# Designing a minibinder against a polymer-forming cytoskeletal protein

Target, a polymer-forming cytoskeletal protein from an unclassified Hyphomicrobium, or possibly one domain of it: MALDQVVRDFCQRIAAADLEGCGPFRDWIEQILVDHPEKTALVLPPGTLIEDDLILESDAEPFTHGFSCIVAVGDLTVTGRIYNSDVESGPSLLIAGNLKAGDLIKAASGIVVLGSVDVAGLTVCDGDNGAFLVGGSLSTAGLIDCDHEILVVGDVKGIVASDDLGNMRALLVEDVFEEPEDTSNEWPEGDLIRDRMLAGLPVFRAGSV

Starting minibinder, 76 residues: SRLLVLNPKDEDMQEAVIKVIEKLGKKFGLDPETVKEMIEKVEDDDQYILMILIVKQYLDKDRYKEFRKDLKEELK

Modelled complex:
């Protein structure tokens, strides 16, 4: 189902009477609404399939309709990319079940998954303003952690490039570093990583993933 | 720091969260009513990530970072 059709079919607003529809996130959302009663969410039923990219930006569908977040009350599958590039803000994604995606590229958008996450391609988490919280396991071809809050209760399966591990220079192509000749620079640029992925260019060195 | 994989073995995750809340409540000198409220919400939840989200809402960034570290140690 294309994203615009998903929005048209399942467009709901969170109100006090509709909090029951948010499943296990009910109390979390109710608490947010105490301080921010103007906020609304798009609520998706279990097993929703988005055969499209999902852009977690305030100027993208469905957030142009005033939603501050998406709540999937069960499993969510996005066959394309889940994408957020704004390191300062972005709509949140709250998933009560499992998440499946083609790629996951996030910055400040909060992504909370109560189940497991399966990303067929790459998982990129950029900047110190977002969070990626996973109640089960994370499976991905490669995780790139650029100073991000990531918590996985279960296991992580896949190659992990992280500033915490000091292995970014060894695993990532030199083109994601601002000054590639300076091999002492261990910090890739999140925008260079995103630009290469959007261009269909490799981010990991050959043989790493 | 900020990448954390918990991978609990035989430990009860909810019990571990409550123990760390109590430990850090004393360490940070948190209001006892705030600690009690936090524990009550955690006890009423059966989803590990939602328990962690409750704690994240009550603590500032530095205190939450220490909570994550202590939770990892408790689940060892």
């Amino acid at each position: 189902m294309a994203l615009d059709q998903v929005v048209r079919d399942f467009c709901q607003r969170i109100a006090a009477a509709d909090l029951e529809g948010c499943g296990p996130f009910r109390d979390w959302i109710e608490q947010i609404l105490v301080d921010h009663p103007e906020k609304t969410a798009l609520v998706l039923p279990p097993g929703t399939l988005i055969e499209d990219d999902l852009i977690l930006e305030s100027d993208a569908e469905p957030f142009t309709h005033g939603f501050s977040c998406i709540v999937a009350v069960g499993d969510l599958t996005v066959t394309g990319r889940i994408y957020n590039s704004d390191v300062e803000s972005g709509p949140s994604l709250l998933i009560a079940g499992n998440l499946k995606a083609g790629d996951l590229i996030k910055a400040a958008s909060g992504i909370v998954v109560l189940g497991s996450v399966d990303v067929a391609g790459l998982t990129v988490c950029d900047g110190d303003n977002g969070a990626f919280l996973v109640g089960g396991s994370l499976s991905t071809a490669g995780l790139i952690d650029c100073d991000h809050e990531i918590l996985v209760v279960g296991d992580v399966k896949g190659i992990v490039a992280s500033d915490d591990l000091g292995n970014m220079r060894a695993l990532l192509v030199e083109d994601v570093f601002e000054e590639p000749e300076d091999t002492s620079n261990e910090w890739p640029e999140g925008d260079l990583i995103r630009d290469r992925m959007l261009a269909g260019l490799p981010v990991f060195r050959a043989g790493s993933v | 720091s900020r990448l954390l994989v918990l991978n609990p073995k035989d430990e009860d995750m909810q019990e571990a969260v409550i123990k760390v809340i109590e430990k850090l409540g004393k360490k940070f000198g948190l209001d006892p009513e705030t600690v009690k409220e936090m524990i009550e919400k955690v006890e009423d939840d059966d989803q590990y990530i939602l328990m962690i989200l409750i704690v994240k809402q009550y603590l500032d960034k530095d205190r939450y970072k220490e909570f994550r570290k202590d939770l990892k140690e408790e689940l060892k």

The site centers on an exposed target strand, E149 to V153, which pairs with the binder's strand, L3 to L6. Beside it, binder helix 3 covers a hydrophobic patch including target W28, L114 and L133, while basic binder residues meet target D147 and E149.

All structures and binding effects here are computational predictions, not experimental measurements. Each trial changes the incumbent, the best binder so far.

## Trial 1

Binder P8 touches target V153, I49 sits in the hydrophobic patch, and Y64 hydrogen-bonds to target E149. What happens with P8A, I49V and Y64H?

The modelled interface deteriorates sharply, leaving no reliable pose. Shrinking three contacting side chains together may remove too much packing, but none can be singled out.

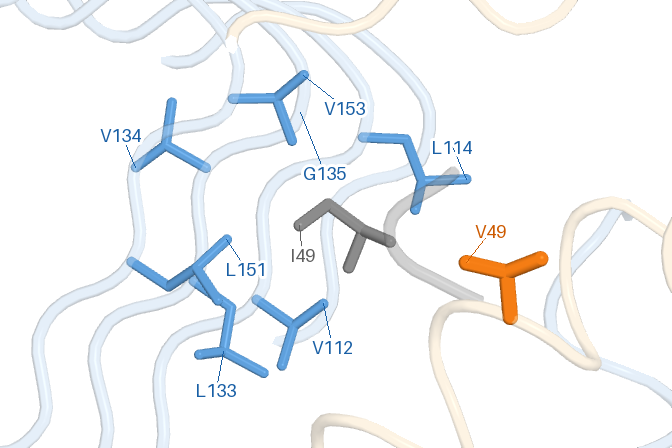
I49V overlaid on the incumbent's pose, with the old side chain gray, the new one orange, and target residues including L114 and L133 blue. Each close-up shows one of several predicted models, with close polar atoms joined by dashes; the description keeps to bonds found in a majority of the models.

## Trial 2

Strand residue L3 rests on target I150, while helix 4's R68 touches target L151 and forms a salt bridge with E149. How do L3M and R68F fare?

Computed binding goes far down. Methionine reaches target D145 and V160 but loses a backbone hydrogen bond to D164; phenylalanine keeps only the L151 contact. Methionine may unsettle the strand, though its effect is not isolated.

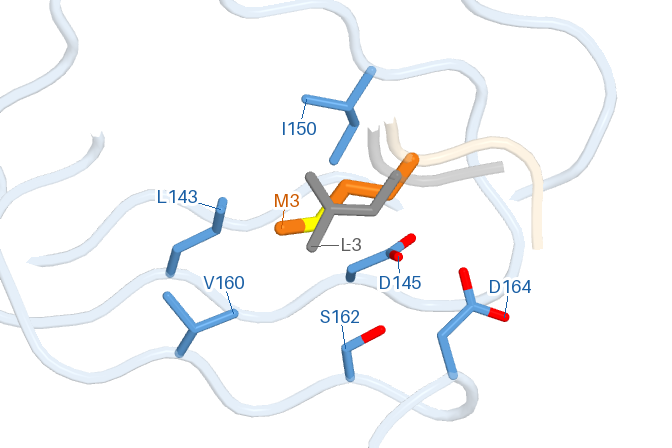
L3M with target D145, I150, V160 and D164.

## Trial 3

Binder R2, just before the strand, pairs with target D147, and R68 with target E149. K41 in helix 2 has no steady contact. What follows from R2Y, K41F and R68Y?

The set is predicted to weaken binding greatly, and the binder's placement becomes uncertain. Replacing both charged partners with bulky rings may be too disruptive.

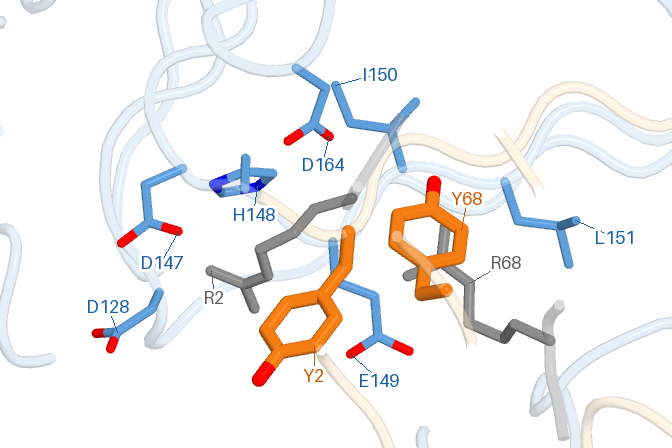
R2Y and R68Y with target D147, E149 and L151.

## Trial 4

Helix 3's L53 nestles against target W28, V112 and L133. What if L53R joins R2Y at the acidic edge and K41R outside the interface?

The modelled interaction gets much weaker, with no dependable pose. Burying a charge in the hydrophobic patch is a plausible cause, and the tyrosine may contribute.

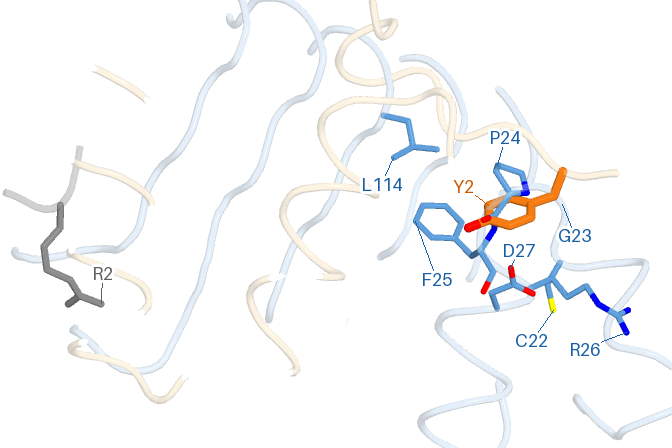
R2Y overlaid on the incumbent's pose, with target P24, F25 and D27.

## Trial 5

Binder L4 makes backbone hydrogen bonds with target I150 and V152, M13 in helix 1 grazes target V153, and L50 covers target P24, F25 and L114. What do L4I, M13L and L50Q do?

Computed binding goes down steeply, and no clear pose emerges. Polar glutamine may suit the patch poorly, or isoleucine's branching may disturb the strand.

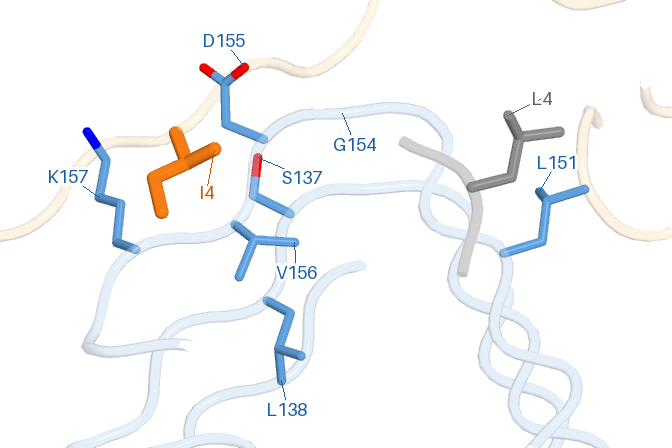
L4I overlaid on the incumbent's pose, with target L151 and V156.

## Trial 6

Binder N7, just past the strand, hydrogen-bonds to target D155, Q57 brushes target W28 and Q31, and R68 pairs with target E149. Where do N7A, Q57S and R68E lead?

The modelled interface deteriorates. Alanine bonds through its backbone to target V153 and G154, serine makes no steady contact, and glutamate lies near target E149. Repulsion between those acids likely contributes.

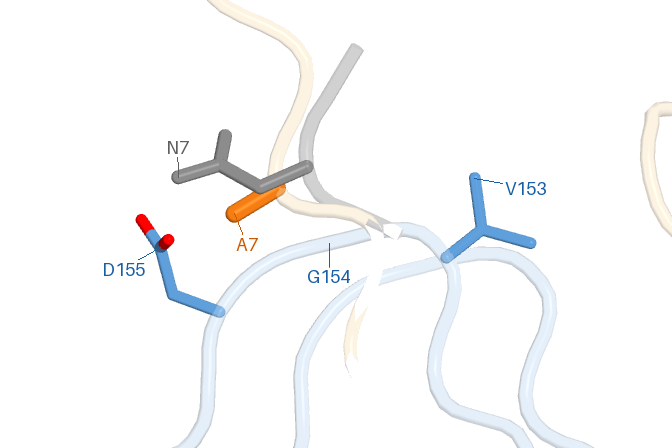
N7A with target V153, G154 and D155.

## Trial 7

Strand residue V5 touches target V156, while helix 4's K61 only skims target D128. How does the binder take V5Y and K61L?

The pair is predicted to weaken binding severely, leaving the pose unresolved. Tyrosine may be too large beside the paired strands.

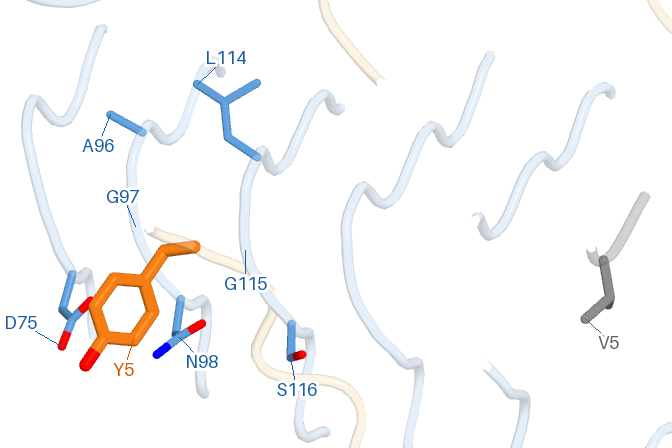
V5Y overlaid on the incumbent's pose, with target N98, L114 and S116.

## Trial 8

Neither T34 nor K41, both in binder helix 2, steadily touches the target. What comes of T34V and K41R?

Computed binding is about unchanged, and the incumbent stays. Neither new residue gains a lasting contact, which suggests that K41R was a bystander in trial 4.

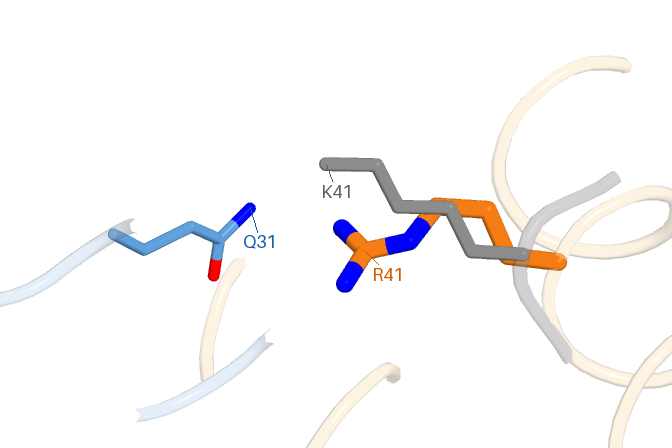
K41R with target Q31.

## Trial 9

Binder S1 hydrogen-bonds to target D164, and L4 pairs with the target strand. What is the effect of S1K and L4F?

The modelled interaction gets far weaker, and the binder cannot be placed reliably. Phenylalanine can make the same backbone bonds as leucine, so its bulk may be the difficulty, although the lysine is not ruled out.

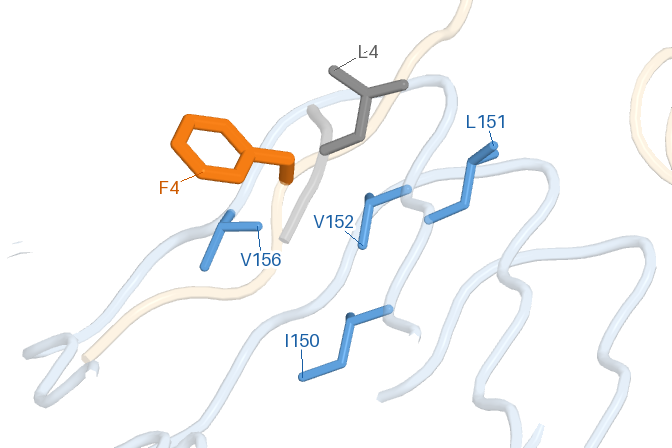
L4F overlaid on the incumbent's pose, with target I150, L151 and V152.

## Trial 10

Binder L4 lies along the target strand, and I49 contacts target L114, L133 and their neighbors. What about L4K with I49L?

The modelled interface deteriorates greatly, with no trustworthy pose. Lysine may bring charge too near target L151, while leucine may fit the patch differently from isoleucine.

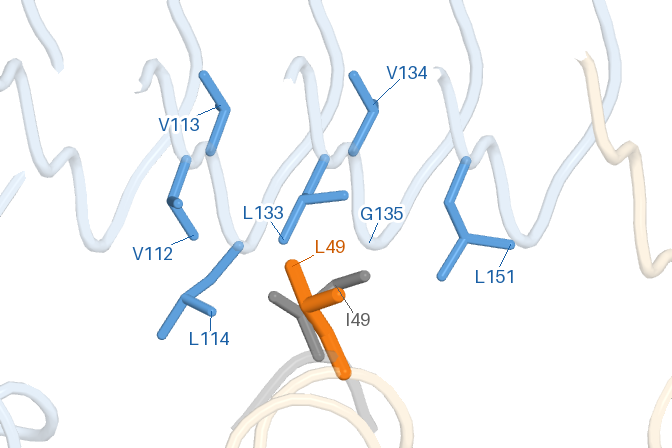
I49L with target L114, L133 and V134.

## Trial 11

Binder S1 bonds to target D164, L3 touches target I150, and L6 lies against target L151 and V153. How do S1L, L3V and L6R turn out?

Computed binding goes down heavily, and the pose is uncertain. Arginine against two hydrophobic side chains is a likely contributor.

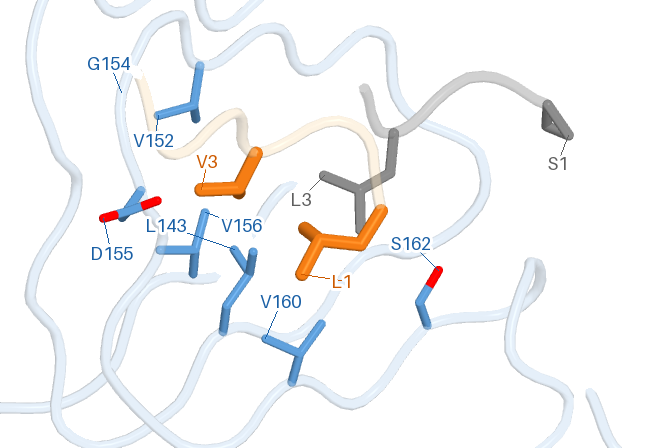
S1L and L3V overlaid on the incumbent's pose, with target L143, V152 and V160.

## Trial 12

Binder R2 pairs with target D147, while helix 3's I52 touches target L151 and L53 fills the patch. What do R2K, I52W and L53I bring?

They are predicted to weaken binding substantially. Lysine keeps the salt bridge and tryptophan still touches target L151, but isoleucine retains only W28, losing V112 and L133. Shape, as well as hydrophobicity, seems to matter here.

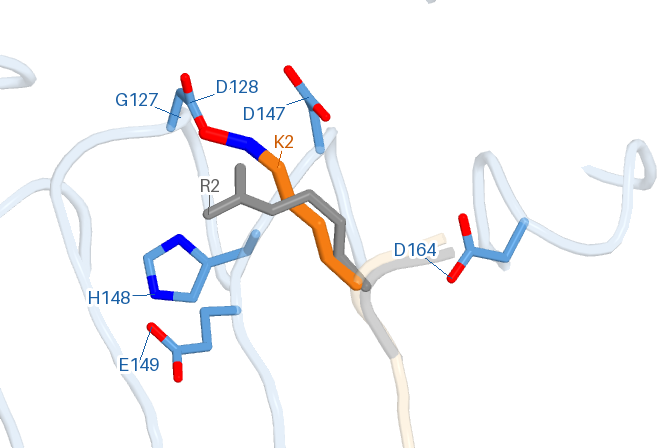
R2K with target D128, D147 and H148.

## Trial 13

Helix 1's V20 has no steady target contact, I49 sits in the patch, and R68 pairs with target E149. What happens when V20A, I49V and R68F are combined?

The modelled interface improves, and all three changes pass into a new incumbent. Valine keeps target L114, L133 and V134, and phenylalanine lies across target E149 and L151. Binder K61 gains a hydrogen bond to target N129, and K65 a salt bridge with target D128.

Helix 4 may be settling more favorably. Yet I49V and R68F each appeared in a losing set, so their companions seem to matter, and no single change earns the credit.

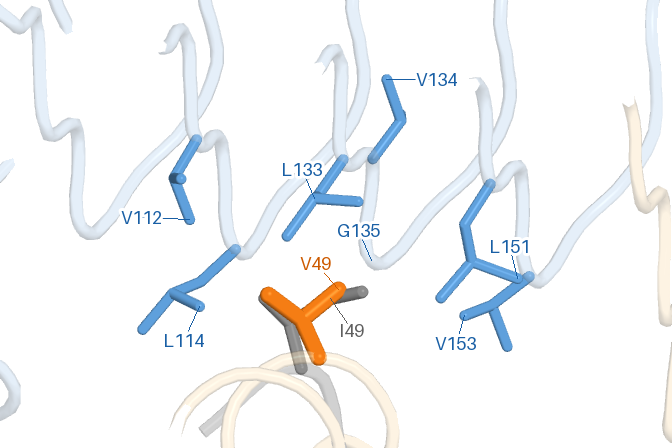
I49V with target L114, L133 and V134.

## Trial 14

In this incumbent, R2 forms a salt bridge with target D128, and I52 only grazes target L133, E149 and L151. How do R2G and I52Y fare?

The modelled interaction gets stronger, and both changes carry forward. Glycine gives up the salt bridge but keeps backbone bonds to target H148 and I150. Tyrosine presses against target L133 and E149 and hydrogen-bonds to the latter. A ring with a polar tip plausibly suits this border between hydrophobic and acidic surfaces, though glycine may also help.

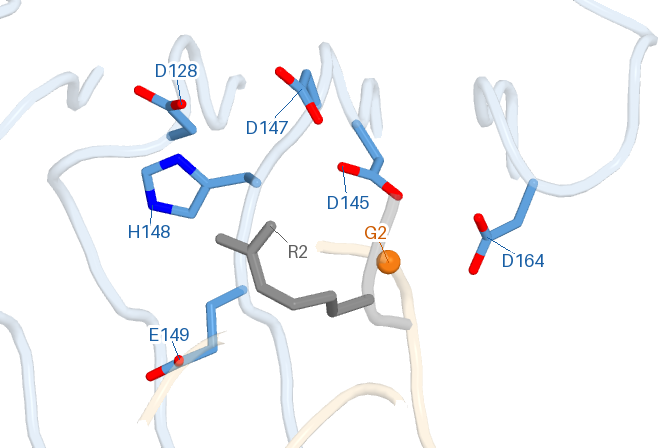
R2G with target D128, H148 and E149.

## Trial 15

Binder L6 contacts target L151 and V153, loop residue Q47 brushes target L114, and V49 sits in the patch. What results from L6Y, Q47S and V49I?

Computed binding goes down sharply. Tyrosine loses target L151, serine has no steady contact, and isoleucine adds target G135. Binder L50 and L53 also lose some packing, suggesting that the added bulk shifts helix 3.

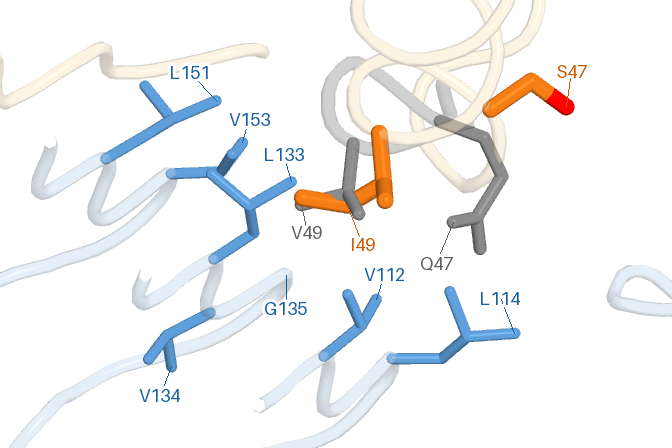
V49I and Q47S with target L114, L133 and G135.

## Trial 16

Binder L4 pairs with the target strand and touches its L151, while L53 meets target F25, W28, V112 and L133. What do L4A and L53F do?

The modelled interface deteriorates severely, with no credible pose. Alanine may leave a gap beside the strand, and phenylalanine may overfill the patch.

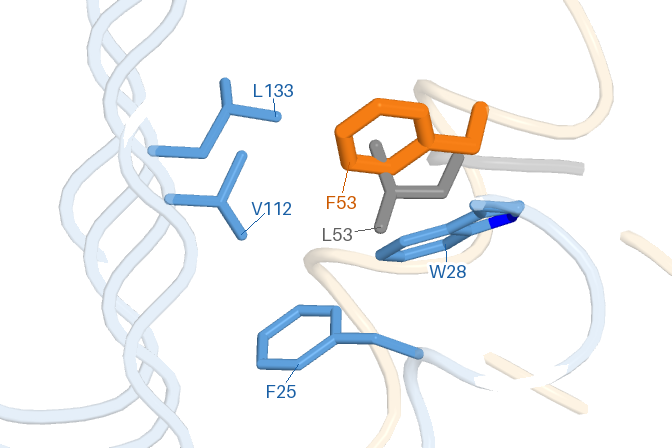
L53F with target F25, W28, V112 and L133.

## What this target wants

The best design comes from trial 14. It carries R2G, V20A, I49V, I52Y and R68F, and its modelled interface is greatly improved over the start.

Final sequence: SGLLVLNPKDEDMQEAVIKAIEKLGKKFGLDPETVKEMIEKVEDDDQYVLMYLIVKQYLDKDRYKEFFKDLKEELK

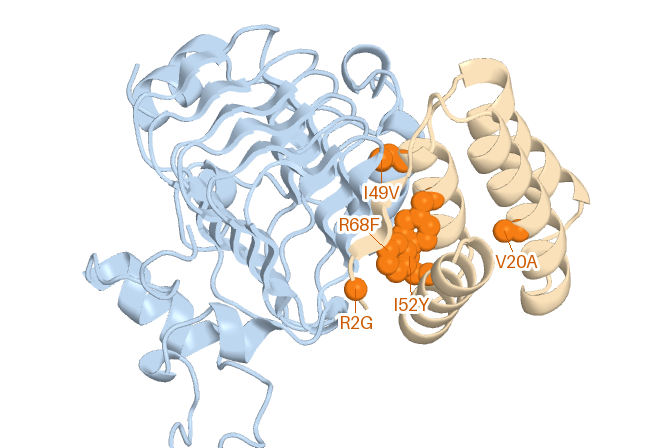
The final complex, with the target pale blue, the binder pale orange, and side chains that differ from the start as orange spheres.

The predictions favor a binder strand whose positions 2, 4 and 6 bond to the target backbone between H148 and G154. Glycine suffices at 2, while leucines at 3, 4 and 6 cover target I150, L151 and V153. Every set that alters binder positions 3 to 6 is predicted to weaken binding greatly.

In helix 3, they favor V49, L50 and L53 on the hydrophobic patch, with Y52 and K56 reaching target E149. In helix 4, they favor F68 over target E149 and L151, with K61, K65 and K72 meeting target N129, D128 and D164 respectively.

Because changes always come in groups, the preferences at single positions remain inferences. With that limit, the predictions argue against aromatic or charged side chains in the binder strand, polar ones at 50, reshaping or charging the leucine at 53, and an acid at 68 facing target E149.